# SEL1-like repeat protein: minibinder interface notes

The target is the SEL1-like repeat protein from Escherichia coli.

Target sequence: MLAEMYLYGTKDTIKDENHALHWYEKAARLGATEAQHQTAAMYAQGTGTKIDNKQAWMWLTIAGNNNPWIEKDALRCLMSEQDIQDAEQTAANCKRLLRI

Starting binder sequence: SLKELKKLKKKKKNIKKSIKRDKKKLKKAKKELKEAKEAGDKKKIKKAARKVVKYQYNIRRLKKKLPYVEKDIKEEEEEVAEEEANN

A model of the two together, with the target as the first chain:
């Protein structure tokens, strides 16, 4: 997978977390559940981006319950109720627009 | 080269060591979060929660990285074997 090459680096590619996030987000918008989980994790940790718990929560919401990267209860502890409401609204809008 | 192969094998060993260490830290952070929630200590809750997110992510990241390091090792072993066969 091209995104994994950028994220982890190989003999032939330079590691580039920002570029990896770009490709994971593209796949996530196309409905790839693994990419949605990966994108959420990258936003929650600040890999390739600044930490953005709202984006992380949005992608967790789109992907559903079982994310192998993030303890959702732990992430919730880092967010206000308003942040959670905003992220869930954005996720609902995104699901309608992308038919996922 | 044998030098590059040894470097890659050390990288693999260090990744495995880091996974083991982070698993211990994750278990401790989850206990701290549980205790902080029971105490109602909002500052400790946030501190422990950030640790849980951090260690969970890093363990998975390192586990996902291992196959790529193992592939690099295999390719380097083949290059070394070819060099020796040509001598």
């Amino acid at each position: 997978m091209l995104a994994e090459m950028y994220l982890y680096g190989t003999k032939d590619t330079i590691k580039d977390e920002n570029h990896a996030l770009h490709w994971y987000e593209k796949a996530a918008r196309l409905g790839a559940t693994e990419a949605q989980h990966q994108t959420a994790a990258m936003y929650a940790q600040g890999t390739g981006t600044k930490i953005d718990n709202k984006q992380a929560w949005m992608w967790l919401t789109i992907a559903g319950n079982n994310n192998p990267w993030i303890e959702k209860d732990a992430l919730r502890c880092l967010m206000s109720e308003q942040d959670i409401q905003d992220a869930e609204q954005t996720a609902a809008n995104c699901k309608r627009l992308l038919r996922i | 080269s044998l030098k590059e192969l040894k470097k890659l094998k050390k990288k693999k060993k260090n990744i495995k060591k880091s996974i083991k260490r982070d698993k211990k830290k994750l278990k401790k952070a989850k206990k701290e979060l549980k205790e902080a929630k029971e105490a109602g200590d909002k500052k400790k809750i946030k501190k422990a929660a950030r640790k849980v997110v951090k260690y969970q992510y890093n363990i998975r990241r390192l586990k996902k990285k291992l196959p790529y390091v193992e592939k690099d090792i295999k390719e380097e072993e083949e290059e070394v074997a070819e060099e020796e066969a040509n001598n």

Structures and binding effects on this page are all computed from models, and none has been tested in the laboratory.

## Helix 2 against A44, Q45 and L78

Round 1 makes the substitution V53A, and the variant is predicted to bind far more weakly. V53 sits on the binder's helix 2, where its side chain rests against the target's A44 and A74, two small residues on neighbouring helices. With alanine there, the model no longer settles on a reliable placement, so the contacts of A53 can't be read. A likely reason is size: alanine is also apolar, but it is smaller than valine and fills less of the space between the two target helices. The parent sequence keeps V53.

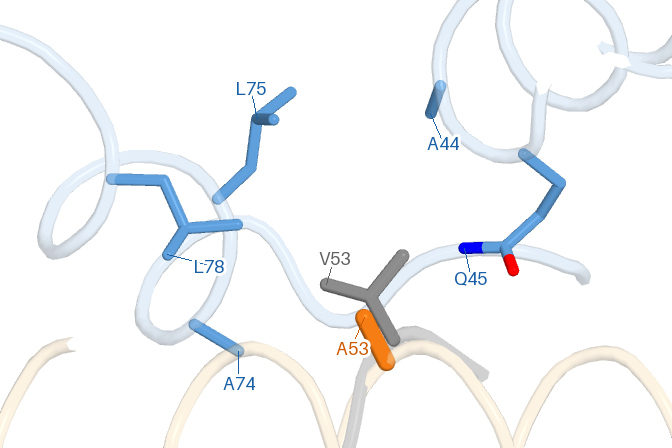
Close-up of V53A, with the old side chain in gray, the new one in orange and the target's A44, Q45, A74, L75 and L78 in blue. These views use one predicted model apiece and draw its polar contacts as dashes; the text counts only contacts that most of the models share.

Round 2 tries R50L, also on helix 2, and it is expected to reduce affinity. In the parent sequence, the side chain of R50 does two jobs: it hydrogen-bonds to the backbone of the target's A44 and lies against the target's L78. Leucine keeps the contact with L78 but can't form the hydrogen bond. Elsewhere, the binder's K64 gains a salt bridge with the target's E4, and the binder's Y68 a hydrogen bond to the same residue, yet these don't make up the difference. The loss of the polar contact at A44 probably matters more than the greasier side chain helps. R50 stays.

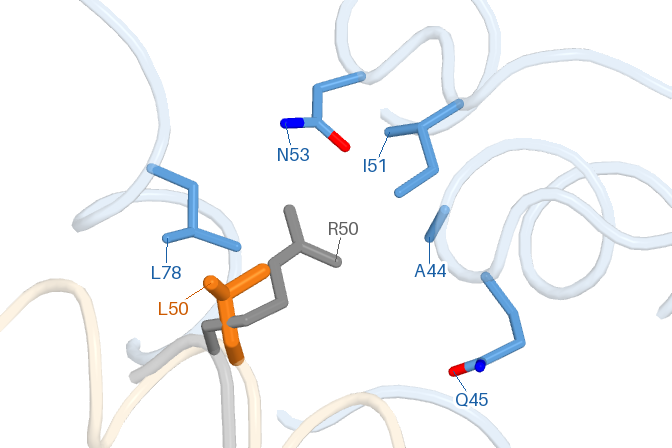
Close-up of R50L with the target's A44, Q45, I51, N53 and L78.

Round 3 combines K54I and D72E, and computed binding stays about level. K54 is at the rim of the interface, only grazing the target's Q45, and isoleucine does no more. D72, further along helix 2, touches the target's K11 in the parent sequence; the longer E72 keeps no lasting contact with the target. Y68 gains a hydrogen bond to the target's E4, which may offset that loss. Because the two substitutions arrive together, their separate effects are unknown. Neither is carried forward.

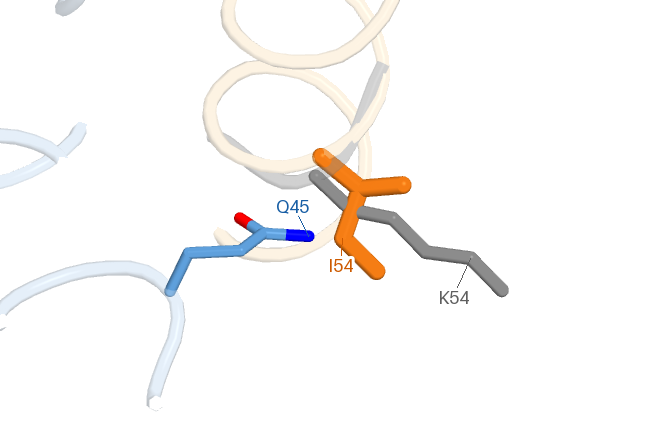
Close-up of K54I beside the target's Q45.

In round 4 the substitution is A49L, and predicted binding becomes far weaker. A49 lies on helix 2 against the target's A74 and L78, in a place where the two proteins run close together. The model finds no dependable placement for the leucine variant, so its new contacts are unknown. Leucine is apolar like alanine but much bulkier, which suggests that room, rather than polarity, is the problem. The parent sequence retains A49.

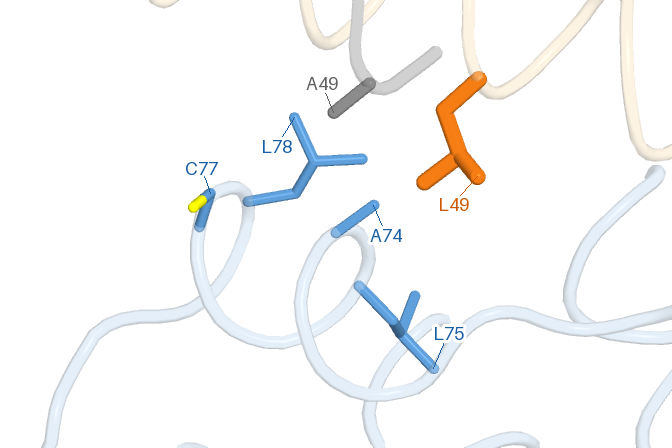
Close-up of A49L with the target's A74, L75, C77 and L78.

## The far half of helix 2, near E4, Y8 and E34

Round 5 is Y68K, which leaves computed binding essentially unchanged. Y68 rests on the target's E4 and Y8. Lysine still lies along Y8 and forms a salt bridge with E4, so a charge pair takes over from part of the tyrosine's packing. The two side chains seem to be workable alternatives beside an acidic residue and an aromatic one. Y68 remains in the parent sequence.

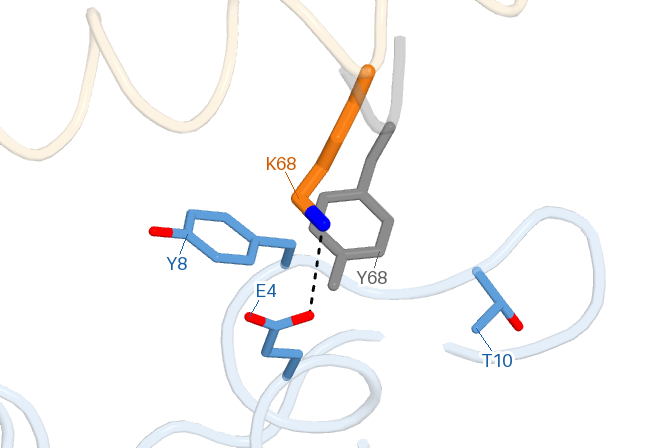
Close-up of Y68K with the target's E4, Y8 and T10.

Round 6 swaps one basic residue for another, K64R, and no clear change in affinity is predicted. K64 packs on the target's Y8 and W69 and pairs with the acidic E34. Arginine keeps all of this and adds a salt bridge with the target's E4, while the binder's Y68 gains a hydrogen bond to E4 as well. The extra contacts bring no visible benefit, and the model doesn't show why. K64 stays.

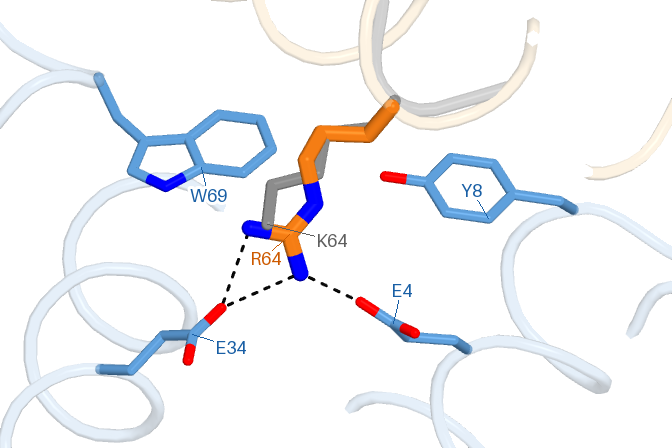
Close-up of K64R with the target's E4, Y8, E34 and W69.

## Helix 2 against A74, C77 and L78

Round 7 pairs A49R with K54E, and the variant is predicted to bind far more weakly. A49 is the small residue set against the target's A74 and L78, and K54 is the rim residue near Q45. The model gives no trustworthy placement for either new side chain. Arginine is long and charged, so it probably fits poorly in a tight, largely apolar spot, an idea that agrees with the result for A49L. K54E was not tried alone, so its share remains open. Both original residues are kept.

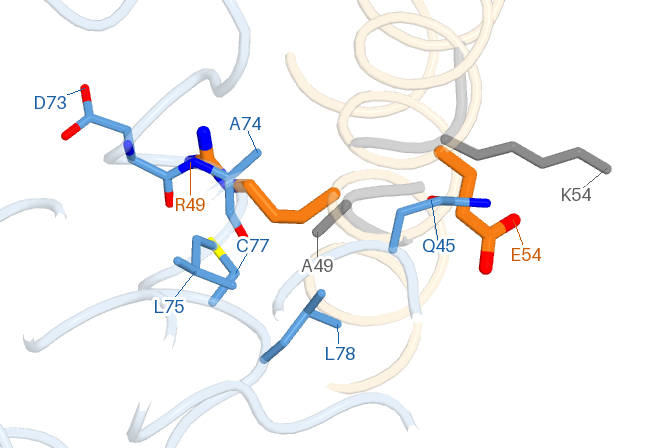
Close-up of A49R and K54E, laid onto the earlier design's pose, with the target's Q45, D73, A74, L75, C77 and L78.

With K46V, round 8 moves toward the start of helix 2, and computed binding is about the same. K46 only grazes the target's C77 and L78. Valine makes a firmer contact with L78, and the binder's Y68 gains a hydrogen bond to the target's E4. The apolar contact looks sound, but at the edge of the interface it may simply add little. The parent sequence keeps K46.

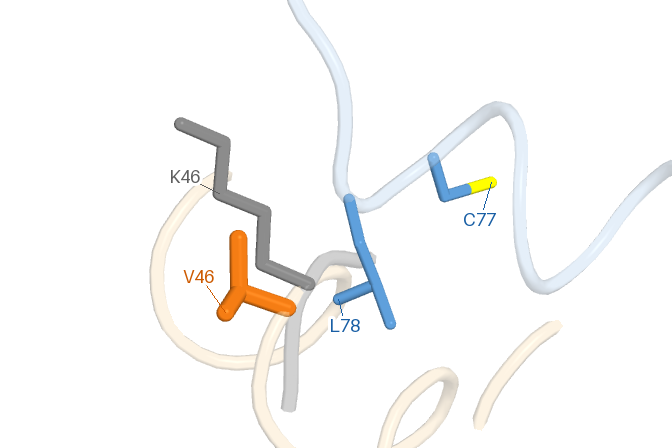
Close-up of K46V with the target's C77 and L78.

## Helix 2 across Y8 and the W69 loop

Round 9 reverses a charge with R61E, and affinity is expected to stay much as it was. R61 barely reaches the target's Y8 and W69. E61 hydrogen-bonds to the target's Y8 and Q38, and the neighbouring R60 shifts to pair with E34, pack on H37 and hydrogen-bond to Q38. In exchange, V52 loses its contact with the target's E71, Y57 its packing on W69, and R60 its packing on P68. New polar contacts and lost packing may roughly cancel. R61 is retained.

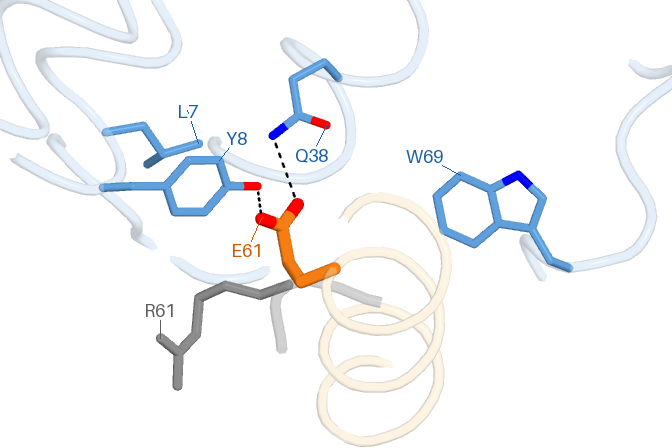
Close-up of R61E with the target's L7, Y8, Q38 and W69.

Round 10 introduces Q56K, which is predicted to bind more tightly than the parent sequence. Q56 faces the target's loop from P68 to E71, packing on W69, I70 and E71 and hydrogen-bonding to the backbone of P68. Lysine gives up that hydrogen bond, keeps the packing and forms a salt bridge with E71. Matching a positive side chain to this acidic residue is the likeliest source of the gain, although K64 and Y68 also pick up polar contacts with the target's E4. K56 becomes part of the parent sequence.

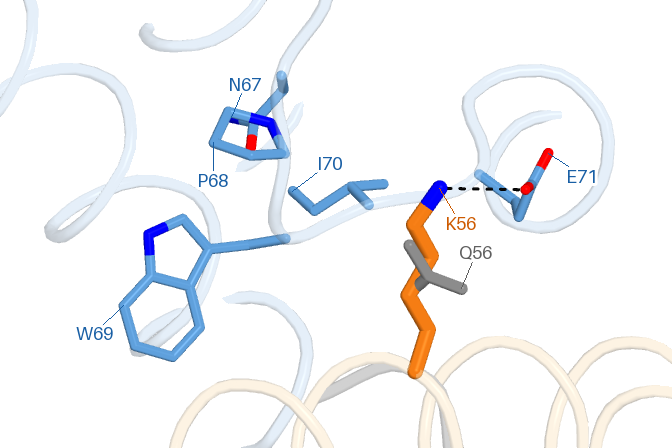
Close-up of Q56K with the target's N67, P68, W69, I70 and E71.

Round 11 joins K37R to K56Y, and the pair is expected to reduce affinity. On helix 1, K37 hardly meets the target's D73 and C77, whereas R37 packs on C77. On helix 2, Y56 still packs on W69, I70 and E71 but has no positive charge to pair with E71. R60 also loses its contact with P68, and K64 its salt bridge with the target's E4. The missing charge at position 56 is a plausible cause, but K37R was not tested separately. The parent sequence keeps K37 and K56.

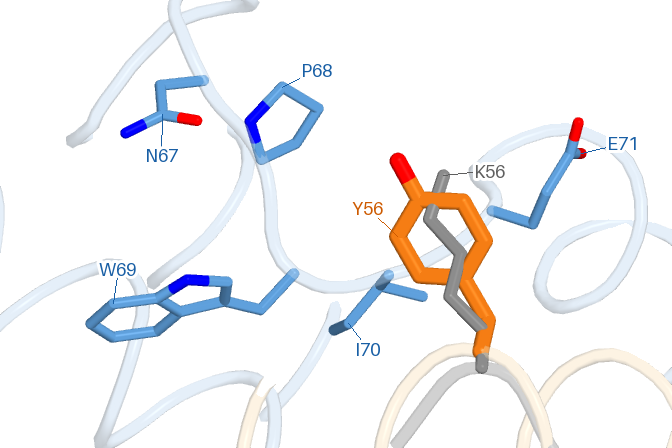
Close-up of K56Y with the target's N67, P68, W69, I70 and E71.

## Helix 1 and the start of helix 2, over A74 and C77

Round 12 is L33F on helix 1, and computed binding shows no real movement. L33 packs on the target's A74. Phenylalanine, which is larger, spreads over D73, A74 and C77, while the nearby K30 loses its packing on E71. The wider apolar contact may be balanced by that loss. L33 stays.

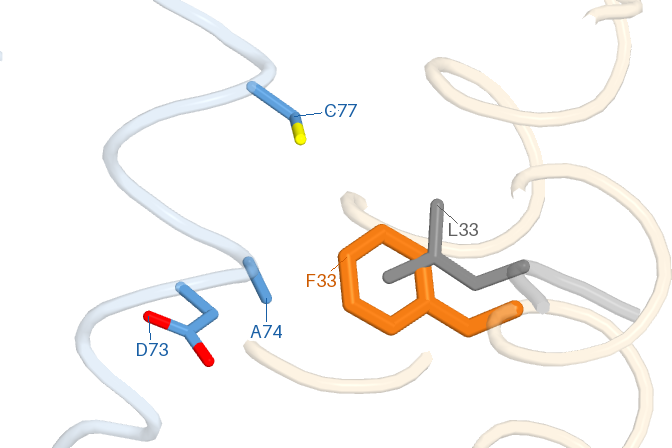
Close-up of L33F with the target's D73, A74 and C77.

Round 13 trims a side chain with I45V, and predicted affinity is again about equal to the parent's. I45, on helix 2, packs on the target's C77, and valine does the same. The two are close in size and both apolar, so similar behaviour is unsurprising. I45 is kept.

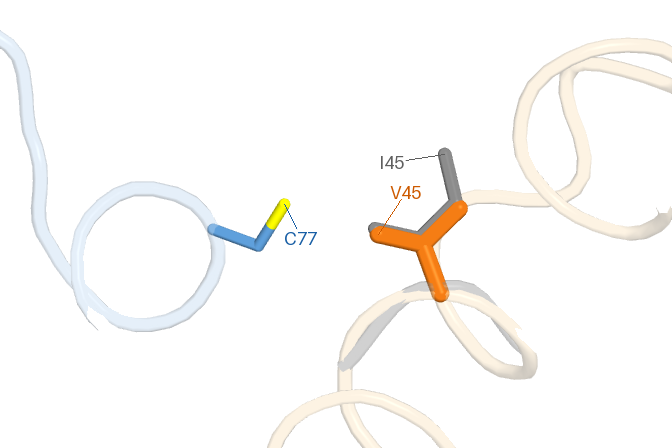
Close-up of I45V beside the target's C77.

## The W69 loop and the Y8 side

Round 14 brings together K7R and R60V, with little change in computed binding. The binder's residue 7, on helix 1, has no steady contact with the target before or after. R60 packs on the target's P68 and W69; V60 holds on to W69 alone. R50 also loses its packing on L78, K56 its packing on I70, and K64 its salt bridge with the target's E4. The contacts alone would suggest a weaker binder, and they don't explain why the prediction holds steady. The parent sequence is unchanged.

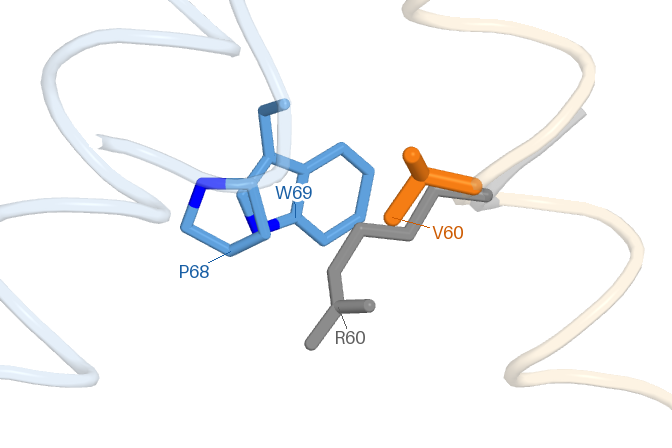
Close-up of R60V with the target's P68 and W69.

Round 15 combines E4L, on the binder's helix 1, with R61Y on helix 2, and the variant is predicted to bind more tightly. The binder's residue 4 doesn't steadily touch the target in either form. Position 61 changes much more: R61 grazes Y8 and W69, while Y61 packs on the target's L7 and Y8 and hydrogen-bonds to the backbone of L7. Further along, D72 gains contacts with T10 and the backbone of K11, and E75 reaches K11; K64 loses its salt bridge with the target's E4. An aromatic side chain that also carries a polar group suits this mixed surface, so R61Y may well contribute, but neither substitution was tested alone. Both L4 and Y61 enter the parent sequence.

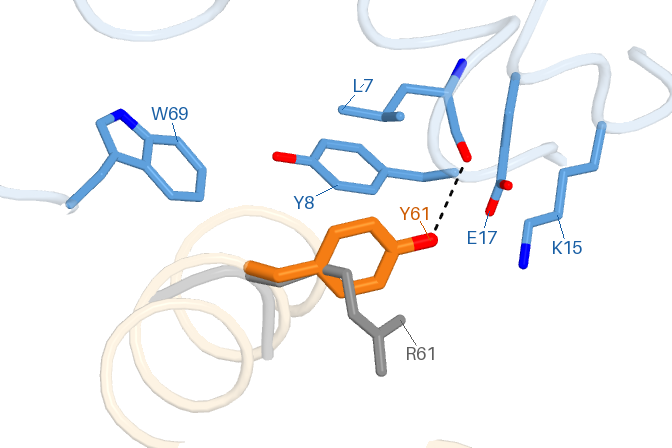
Close-up of R61Y with the target's L7, Y8, K15, E17 and W69.

Round 16 tests R60V by itself on the updated parent sequence, and no clear change in affinity is expected. R60 packs on P68 and W69, and V60 keeps only the contact with W69. Around it, Y57 now packs on T47 and Y61 on W69, while K56 loses I70, K64 loses Y8, and Y68 loses its hydrogen bond to the target's E4. Apolar contact with W69 seems to be enough at position 60, with the other shifts perhaps balancing out. R60 remains.

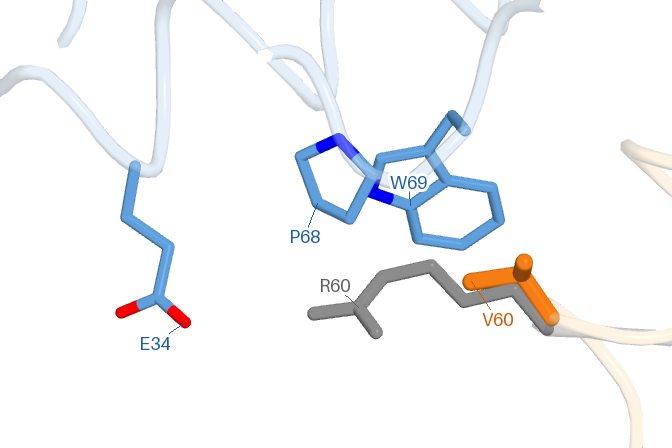
Close-up of R60V with the target's E34, P68 and W69.

Round 17 couples Y57R with K64R, and computed binding goes down sharply. Y57 packs on the target's A41, Q45 and W69 and hydrogen-bonds to T47; R57 keeps only the contact with Q45. K64 packs on Y8 and W69 and pairs with E34, but R64 here just skims Y24 and Q38. D72 also loses its contacts with T10 and K11. Replacing an aromatic residue with a charged one probably costs packing in the middle of the interface, though this pair alone can't divide the blame. The parent sequence keeps Y57 and K64.

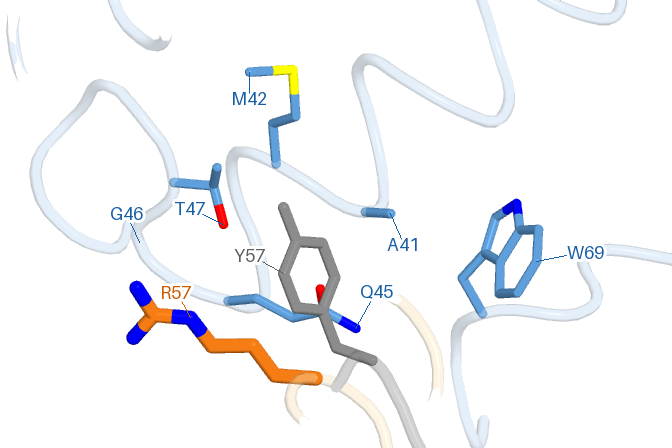
Close-up of Y57R with the target's A41, M42, Q45, G46, T47 and W69.

Round 18 makes K64R alone, and predicted affinity is nearly the same as the parent's. R64 keeps the salt bridge with E34 and the packing on W69, but loses Y8, and Y68 loses its hydrogen bond to the target's E4. Either basic residue appears to serve here. This also shows that K64R by itself doesn't account for the steep drop in round 17, which points toward Y57R or the combination. K64 stays.

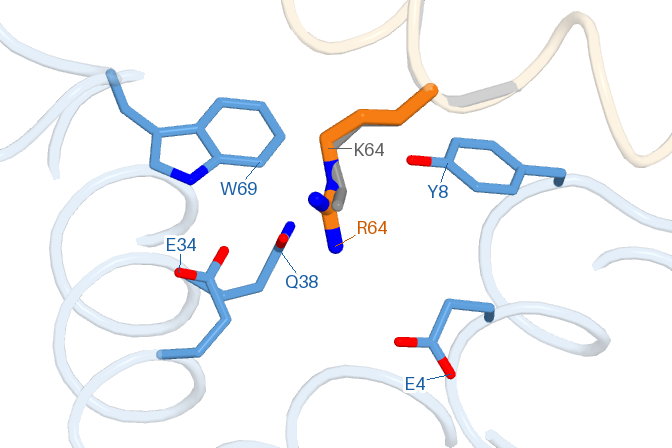
Close-up of K64R with the target's E4, Y8, E34, Q38 and W69.

The best design is therefore the parent sequence from round 15, carrying Q56K, E4L and R61Y. It is predicted to bind far more tightly than the starting binder.

Final binder sequence: SLKLLKKLKKKKKNIKKSIKRDKKKLKKAKKELKEAKEAGDKKKIKKAARKVVKYKYNIRYLKKKLPYVEKDIKEEEEEVAEEEANN

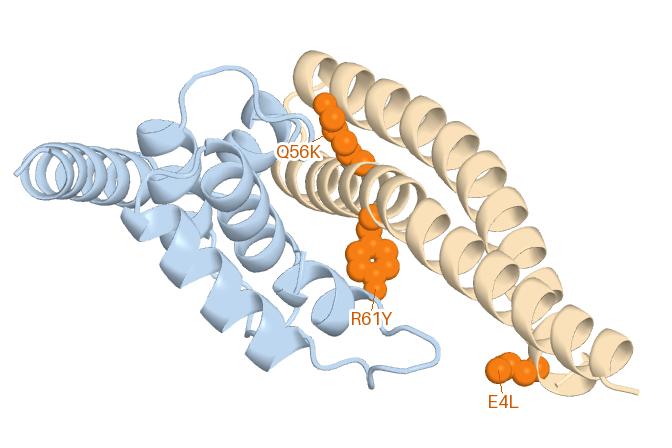
The whole final complex, with the target in pale blue, the binder in pale orange and the side chains that differ from the start as orange spheres.

## What this target wants from a binder

The predictions favor a helix that fits closely against the target's A44, A74 and L78. Position 49 should stay small: leucine alone is sharply unfavorable, and arginine fares just as badly alongside K54E. Position 53 needs valine's bulk rather than alanine's, and position 50 favors an arginine that can reach the backbone of A44.

Around the W69 loop, position 56 favors lysine, which can pack and also pair with E71. Glutamine is predicted to be weaker there, and so is tyrosine, though the latter was tried only with K37R. Tyrosine at 57 looks important, with the caveat that its replacement was tested only together with K64R.

Near L7 and Y8, tyrosine at 61 is a promising choice, but its benefit can't be separated from that of E4L. Position 64 accepts either lysine or arginine near E34, and position 68 accepts tyrosine or lysine near the target's E4. In the final model, D72, E76 and E79 all contact K11, which suggests a use for acidic residues there, although E76 and E79 were never varied.

Other positions are more forgiving: 33 and 45 accept apolar side chains of different sizes, and 60 tolerates arginine or valine. What to avoid is bulk at 49, lost volume at 53, and giving up the polar contact at 50 or the charge pair at 56.